The starting design is a nanobody (VHH) directed at the energy transducer TonB from Mucilaginibacter. It sits with CDR3 along a target β-strand, supported by CDR1 and the framework.

Target sequence: MKYLLIIICAFTYTSAKAQTDTLTAADTAVYIAVQQPVEFPGGPEKLKTTVAKMVRYPADAREKRIQGKVIVSFIVEKDGKLTHLKILQHLSDDTDAEALRVVGNLPKWKPGVQSGKVIRQEWTVAVPFYLGEFKMF

Starting nanobody: QVKLQESGGGLVQPGGSLRLSCASSVPLSSNVELGWYRQAPGKQRELVAGINSAGTTSYADSVKGRFTISRDDAKNTVFLQMNSLTTEDTAVYYCNALKERGFSYQIYWGQGTQVTVSS

Numbering is sequential along each chain and follows no antibody scheme. All structures and binding effects here are model predictions, and experiments might show something different.

In CDR3, Tyr105 pairs its backbone with target Thr124, while binder Arg101, Ser104, Gln106 and Ile107 gather around target Trp123. Binder Leu98 rests on target Ile71, and binder Phe103 reaches Lys48 in a target helix. Outside this loop, binder Glu33 forms a salt bridge with target Lys69, and framework residues Tyr37 and Trp109 hydrogen-bond to the target's Leu88 backbone and Glu122, respectively.

The first variant carries Ile107→Pro, at a CDR3 position lying against target Glu122, Trp123 and Thr124. It ranks better and becomes the incumbent, the best design so far and the basis for the next variant. Proline keeps the same partners in a shifted pose, so the benefit may come from its ring restraining the loop backbone.

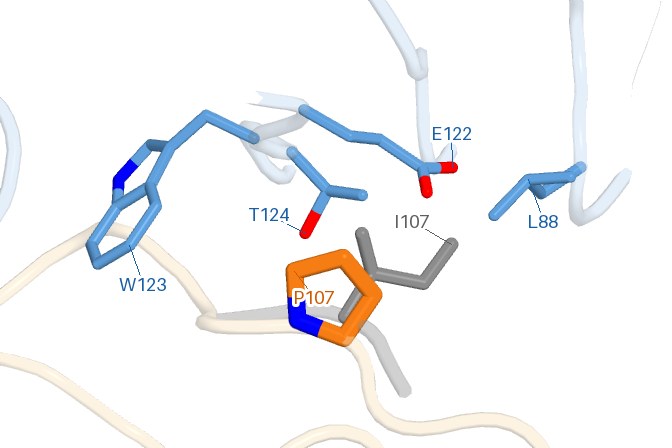
Ile107→Pro, with the old side chain in gray, the new one in orange, and target Leu88, Glu122, Trp123 and Thr124 in blue. Dashes in these pictures mark polar contacts in a single prediction; a bond that most other predictions lack is treated as absent in the text.

Ser58→Ile replaces a CDR2 residue that has no stable contact with the target. Predicted affinity increases, and the substitution is kept. Isoleucine lies against target Gln89, probably because its larger, nonpolar side chain spans a gap that serine leaves open.

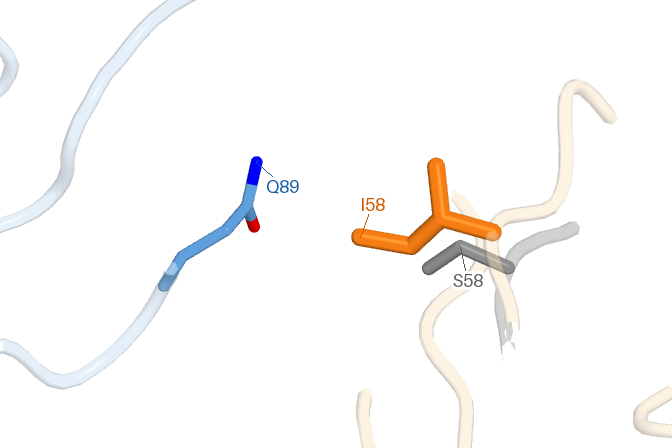
Ser58→Ile beside target Gln89.

Tyr108→Met alters a CDR3 residue that touches target Ile32 in the starting design but has no steady partner in the incumbent. The calculation disfavors it. The pose shifts, methionine only grazes Ile32, and binder Leu47 meets target Gln89. These contacts do not explain the decline.

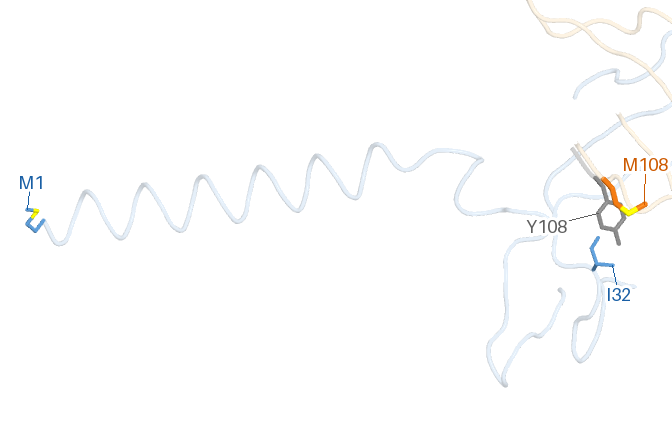
Tyr108→Met with target Met1 and Ile32.

Tyr105→Glu changes the CDR3 residue whose backbone hydrogen-bonds to target Thr124. The predicted effect is negative. In a different pose, glutamate forms a salt bridge with target Lys69 and retains a hydrogen bond to Thr124, but the backbone-to-backbone pairing is gone. The charge pair apparently cannot make up for the disturbed strand alignment.

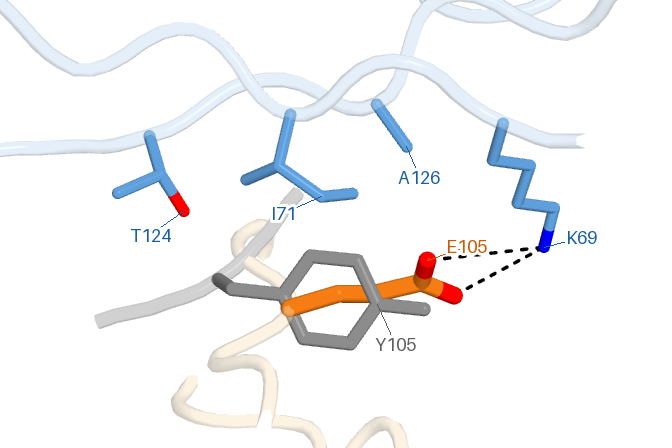
Tyr105→Glu among target Lys69, Ile71, Thr124 and Ala126.

Leu98→Val shortens the CDR3 side chain resting on target Ile71. This variant ranks worse. Valine still touches Ile71, but the nanobody docks differently, which suggests that leucine's length and shape help set the spacing between the proteins.

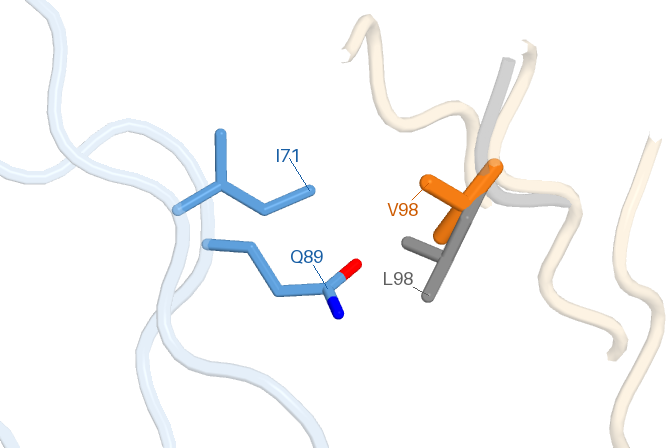
Leu98→Val near target Ile71 and Gln89, with the old binder laid onto the new pose.

Ser53→Gly removes a CDR2 side chain that makes no lasting target contact. The calculation favors it, and it joins Pro107 and Ile58 in the incumbent. Glycine has no partner either, but binder Leu47 now lies against target Gln89. Added backbone freedom may let this face settle, although the same contact appears with Tyr108→Met and so does not guarantee a gain.

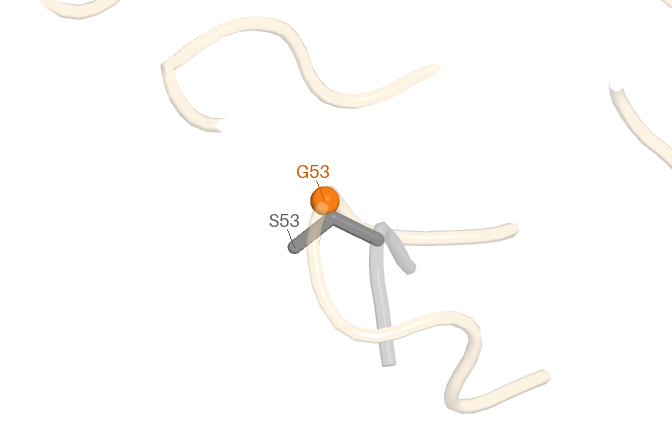
Ser53→Gly, with no target residue close enough to draw.

Ala54→Asp adds a charge at the next CDR2 position, also without a steady target partner. The ranking is essentially unchanged, and the incumbent stays. The pose shifts, but aspartate engages nothing on the target, and its charge is presumably accommodated by solvent.

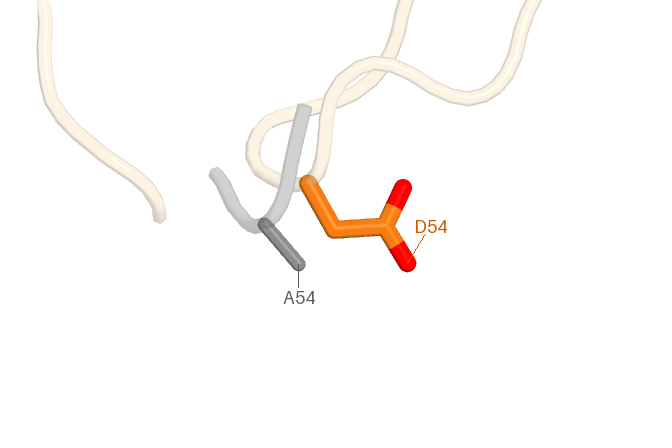
Ala54→Asp, with no target residue in drawing range.

Thr56→Ser takes a methyl group from another CDR2 residue with no persistent target contact. It is predicted to be harmless but brings no gain and is not kept. Serine likewise finds no partner in the shifted pose, suggesting that the methyl group matters little.

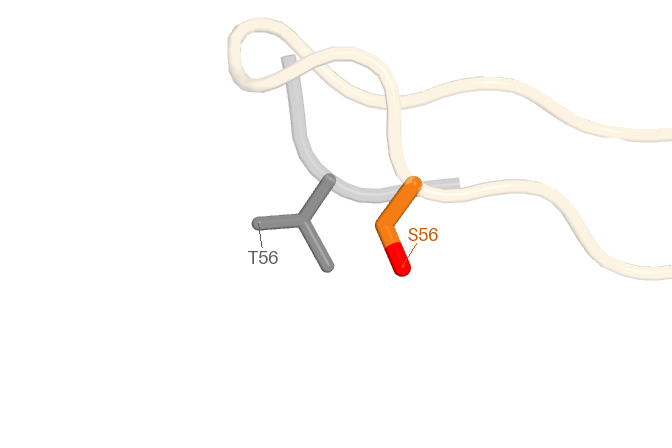
Thr56→Ser, with no target residue near enough to show.

In CDR1, Asn31→Leu puts a hydrophobic side chain in place of a polar one that has no stable target contact. Predicted affinity decreases sharply. Leucine gains no partner, the pose shifts, and binder Leu47 leaves target Gln89. The contacts hardly account for so large an effect; asparagine may support the shape of the loop.

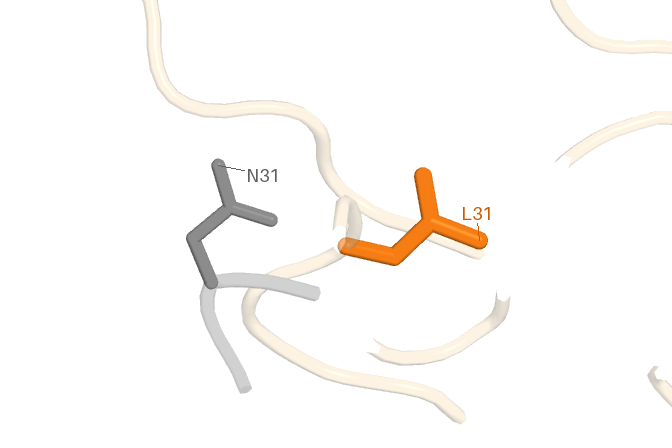
Asn31→Leu, with the old binder laid onto the new pose and no target residue close enough to draw.

Ile58→Leu exchanges the CDR2 residue lying on target Gln89 for its isomer. The predicted effect is neutral, so isoleucine remains. Leucine makes the same contact, implying that nonpolar bulk matters more here than the position of the branch.

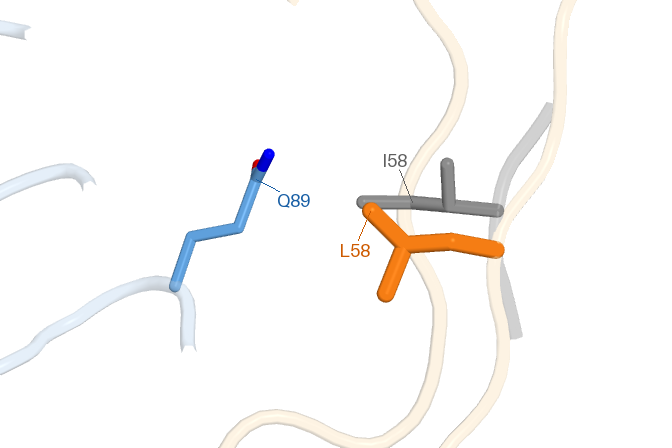
Ile58→Leu next to target Gln89.

Ile58→Ser returns the same neighbor of target Gln89 to its starting identity. The reversion is predicted to be harmful. The pose shifts, and neither Ser58 nor binder Leu47 holds Gln89, although binder Tyr105 gains a hydrogen bond to target Lys69. This supports the inference that position 58 needs an aliphatic side chain with enough reach.

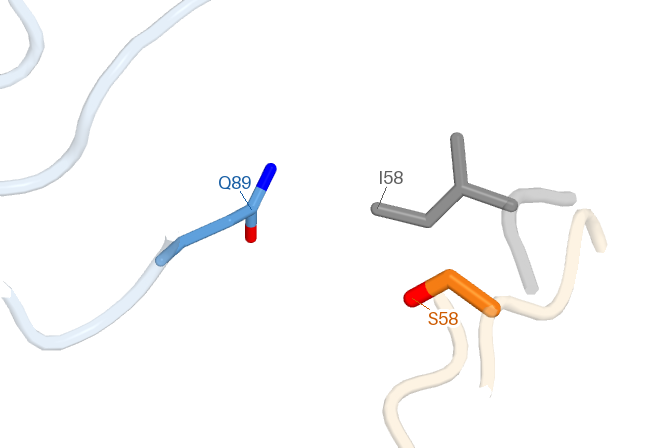
Ile58→Ser with target Gln89.

Gly102→Tyr places an aromatic ring where CDR3 only brushes target Pro44. The variant ranks far worse. Tyrosine presses against Pro44 in a shifted pose, and binder Tyr105 bonds to target Lys69, but binder Phe103 loses target Glu45. The added bulk may displace the loop from its seat on the helix.

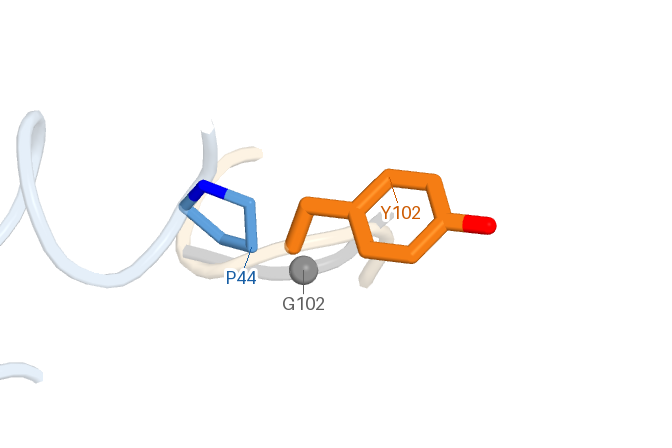
Gly102→Tyr beside target Pro44.

Pro107→Leu puts an open aliphatic chain at the CDR3 position touching target Glu122, Trp123 and Thr124. It is strongly disfavored by the calculation. The nanobody adopts another pose, with leucine against target Leu88 and Gln89 instead. Proline and β-branched isoleucine both restrict the backbone more than leucine does, which may be why they stay on the strand.

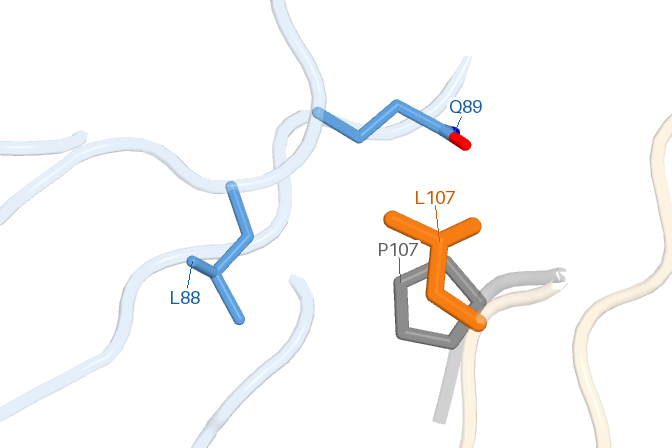
Pro107→Leu near target Leu88 and Gln89, with the old binder superimposed on the new pose.

Pro107→Gly removes the ring that lies on the same target stretch, Glu122 to Thr124. The predicted effect is large and negative. The pose again differs, and glycine only skims target Gln89. Losing both side-chain surface and backbone restraint is the likely cause.

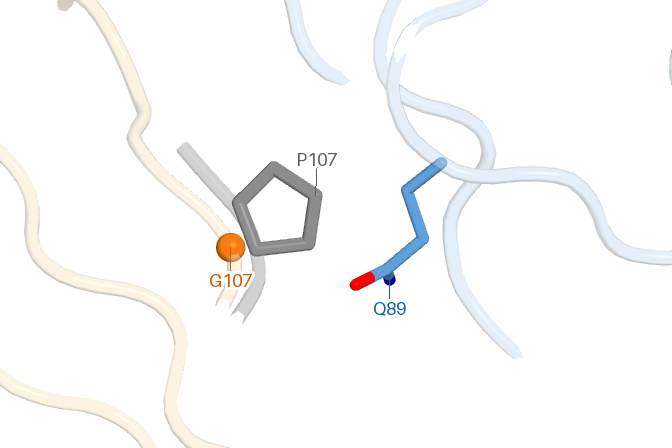
Pro107→Gly near target Gln89, with the old binder superimposed on the new pose.

Leu98→Tyr enlarges the CDR3 residue in contact with target Ile71. This variant ranks much worse. It cannot be placed reliably on the target, so no new contacts can be assigned. Taken with the valine result, this suggests a site suited to leucine's size and shape.

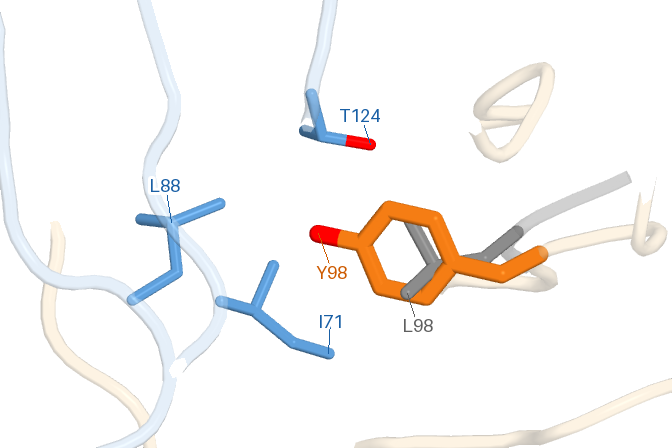
Leu98→Tyr with target Ile71, Leu88 and Thr124.

Phe103→Leu replaces the CDR3 ring that, in the incumbent, covers target Pro44, Glu45 and Lys48. Predicted affinity decreases. As the pose shifts, leucine meets target Leu47, Lys48 and Val51 and pairs its backbone with target Ala126. Binder Ser104 reaches target Trp109 and binder Tyr105 bonds to target Lys69, while binder Leu47 loses target Gln89. Despite the new contacts, a flat ring across the start of the helix seems the better fit.

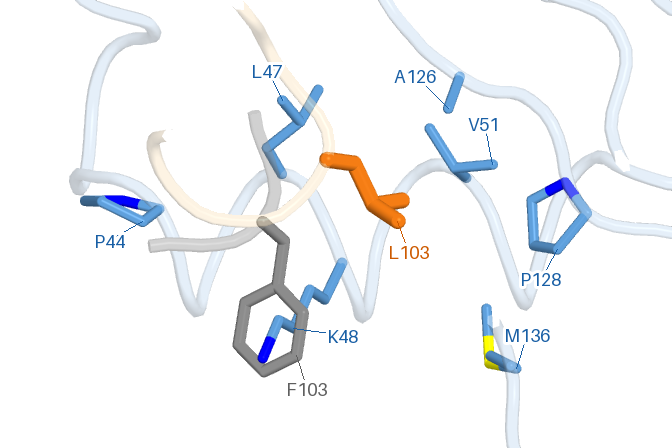
Phe103→Leu among target residues including Pro44, Leu47, Lys48, Val51 and Ala126.

Gly102→Ala adds a methyl group where CDR3 lightly touches target Pro44. It is predicted to be very harmful. Alanine sits against Pro44, and the pose shifts. Since small and large side chains are both costly, the loop probably needs either the close approach or the backbone angles that glycine allows.

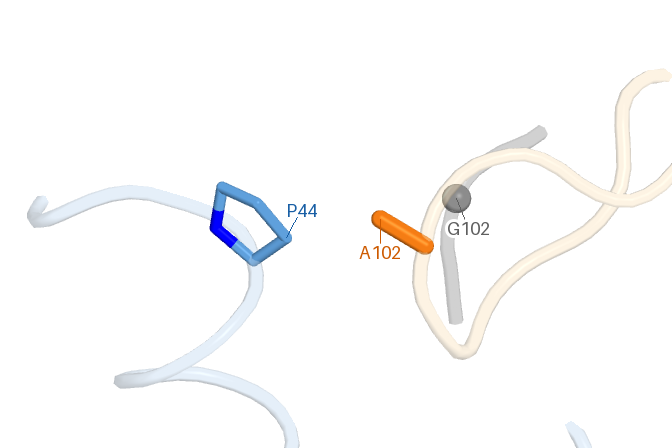
Gly102→Ala next to target Pro44.

Ser104→Ala removes the hydroxyl from a CDR3 residue that hydrogen-bonds to target Trp123. Predicted affinity decreases steeply. Alanine instead touches target Trp109 in a shifted pose, and binder Phe103 loses target Glu45. The hydrogen bond likely positions the loop in a way that nonpolar contact cannot.

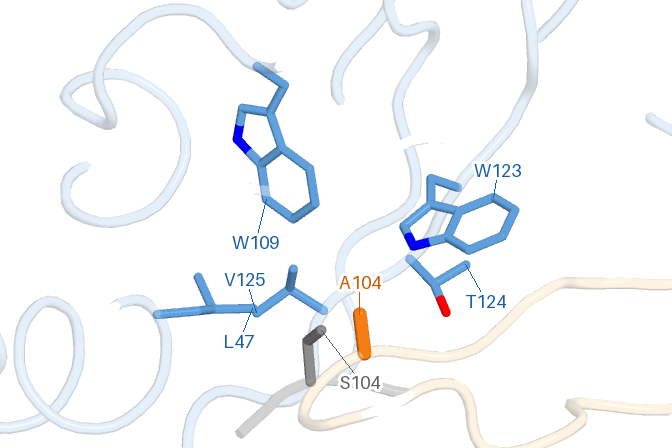
Ser104→Ala with target Leu47, Trp109, Trp123, Thr124 and Val125.

The best design overall carries Ser53→Gly + Ser58→Ile + Ile107→Pro. It ranks far better than the starting nanobody, and its interface is predicted with confidence.

Final nanobody: QVKLQESGGGLVQPGGSLRLSCASSVPLSSNVELGWYRQAPGKQRELVAGINGAGTTIYADSVKGRFTISRDDAKNTVFLQMNSLTTEDTAVYYCNALKERGFSYQPYWGQGTQVTVSS

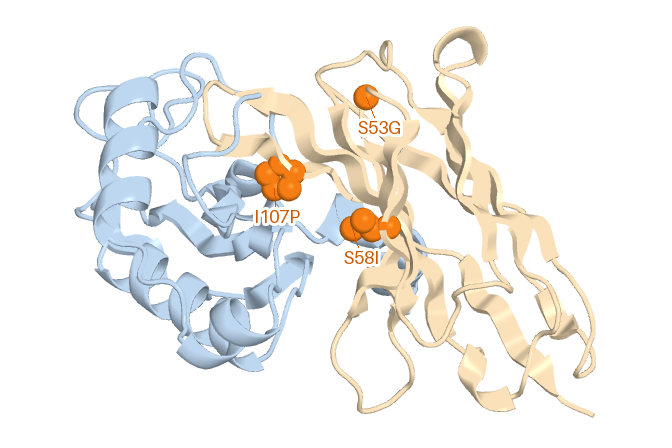
The final complex, with the target in pale blue, the binder in pale orange, and side chains that differ from the start as orange spheres.

Against this target, the predictions favor a CDR3 held along the strand from Glu122 to Thr124. On the binder, that means a restraining proline at 107, tyrosine at 105 with its backbone paired to target Thr124, and serine at 104 to hydrogen-bond with target Trp123. They also favor leucine at 98 against target Ile71, and glycine at 102 followed by phenylalanine at 103 against the target helix. In CDR2, isoleucine or leucine at 58 covers target Gln89, glycine is preferred to serine at 53, and positions 54 and 56 tolerate the substitutions tried. Binder Glu33, Tyr37 and Trp109 keep their polar contacts, although no variant tests them.

The calculation disfavors adding a side chain at binder position 102, resizing 98, loosening 107, removing the hydroxyl at 104, and the replacements tried for Asn31, Phe103, Tyr105 and Tyr108. A new salt bridge or extra packing brings no predicted gain in these variants when it comes at the expense of the existing CDR3 contacts.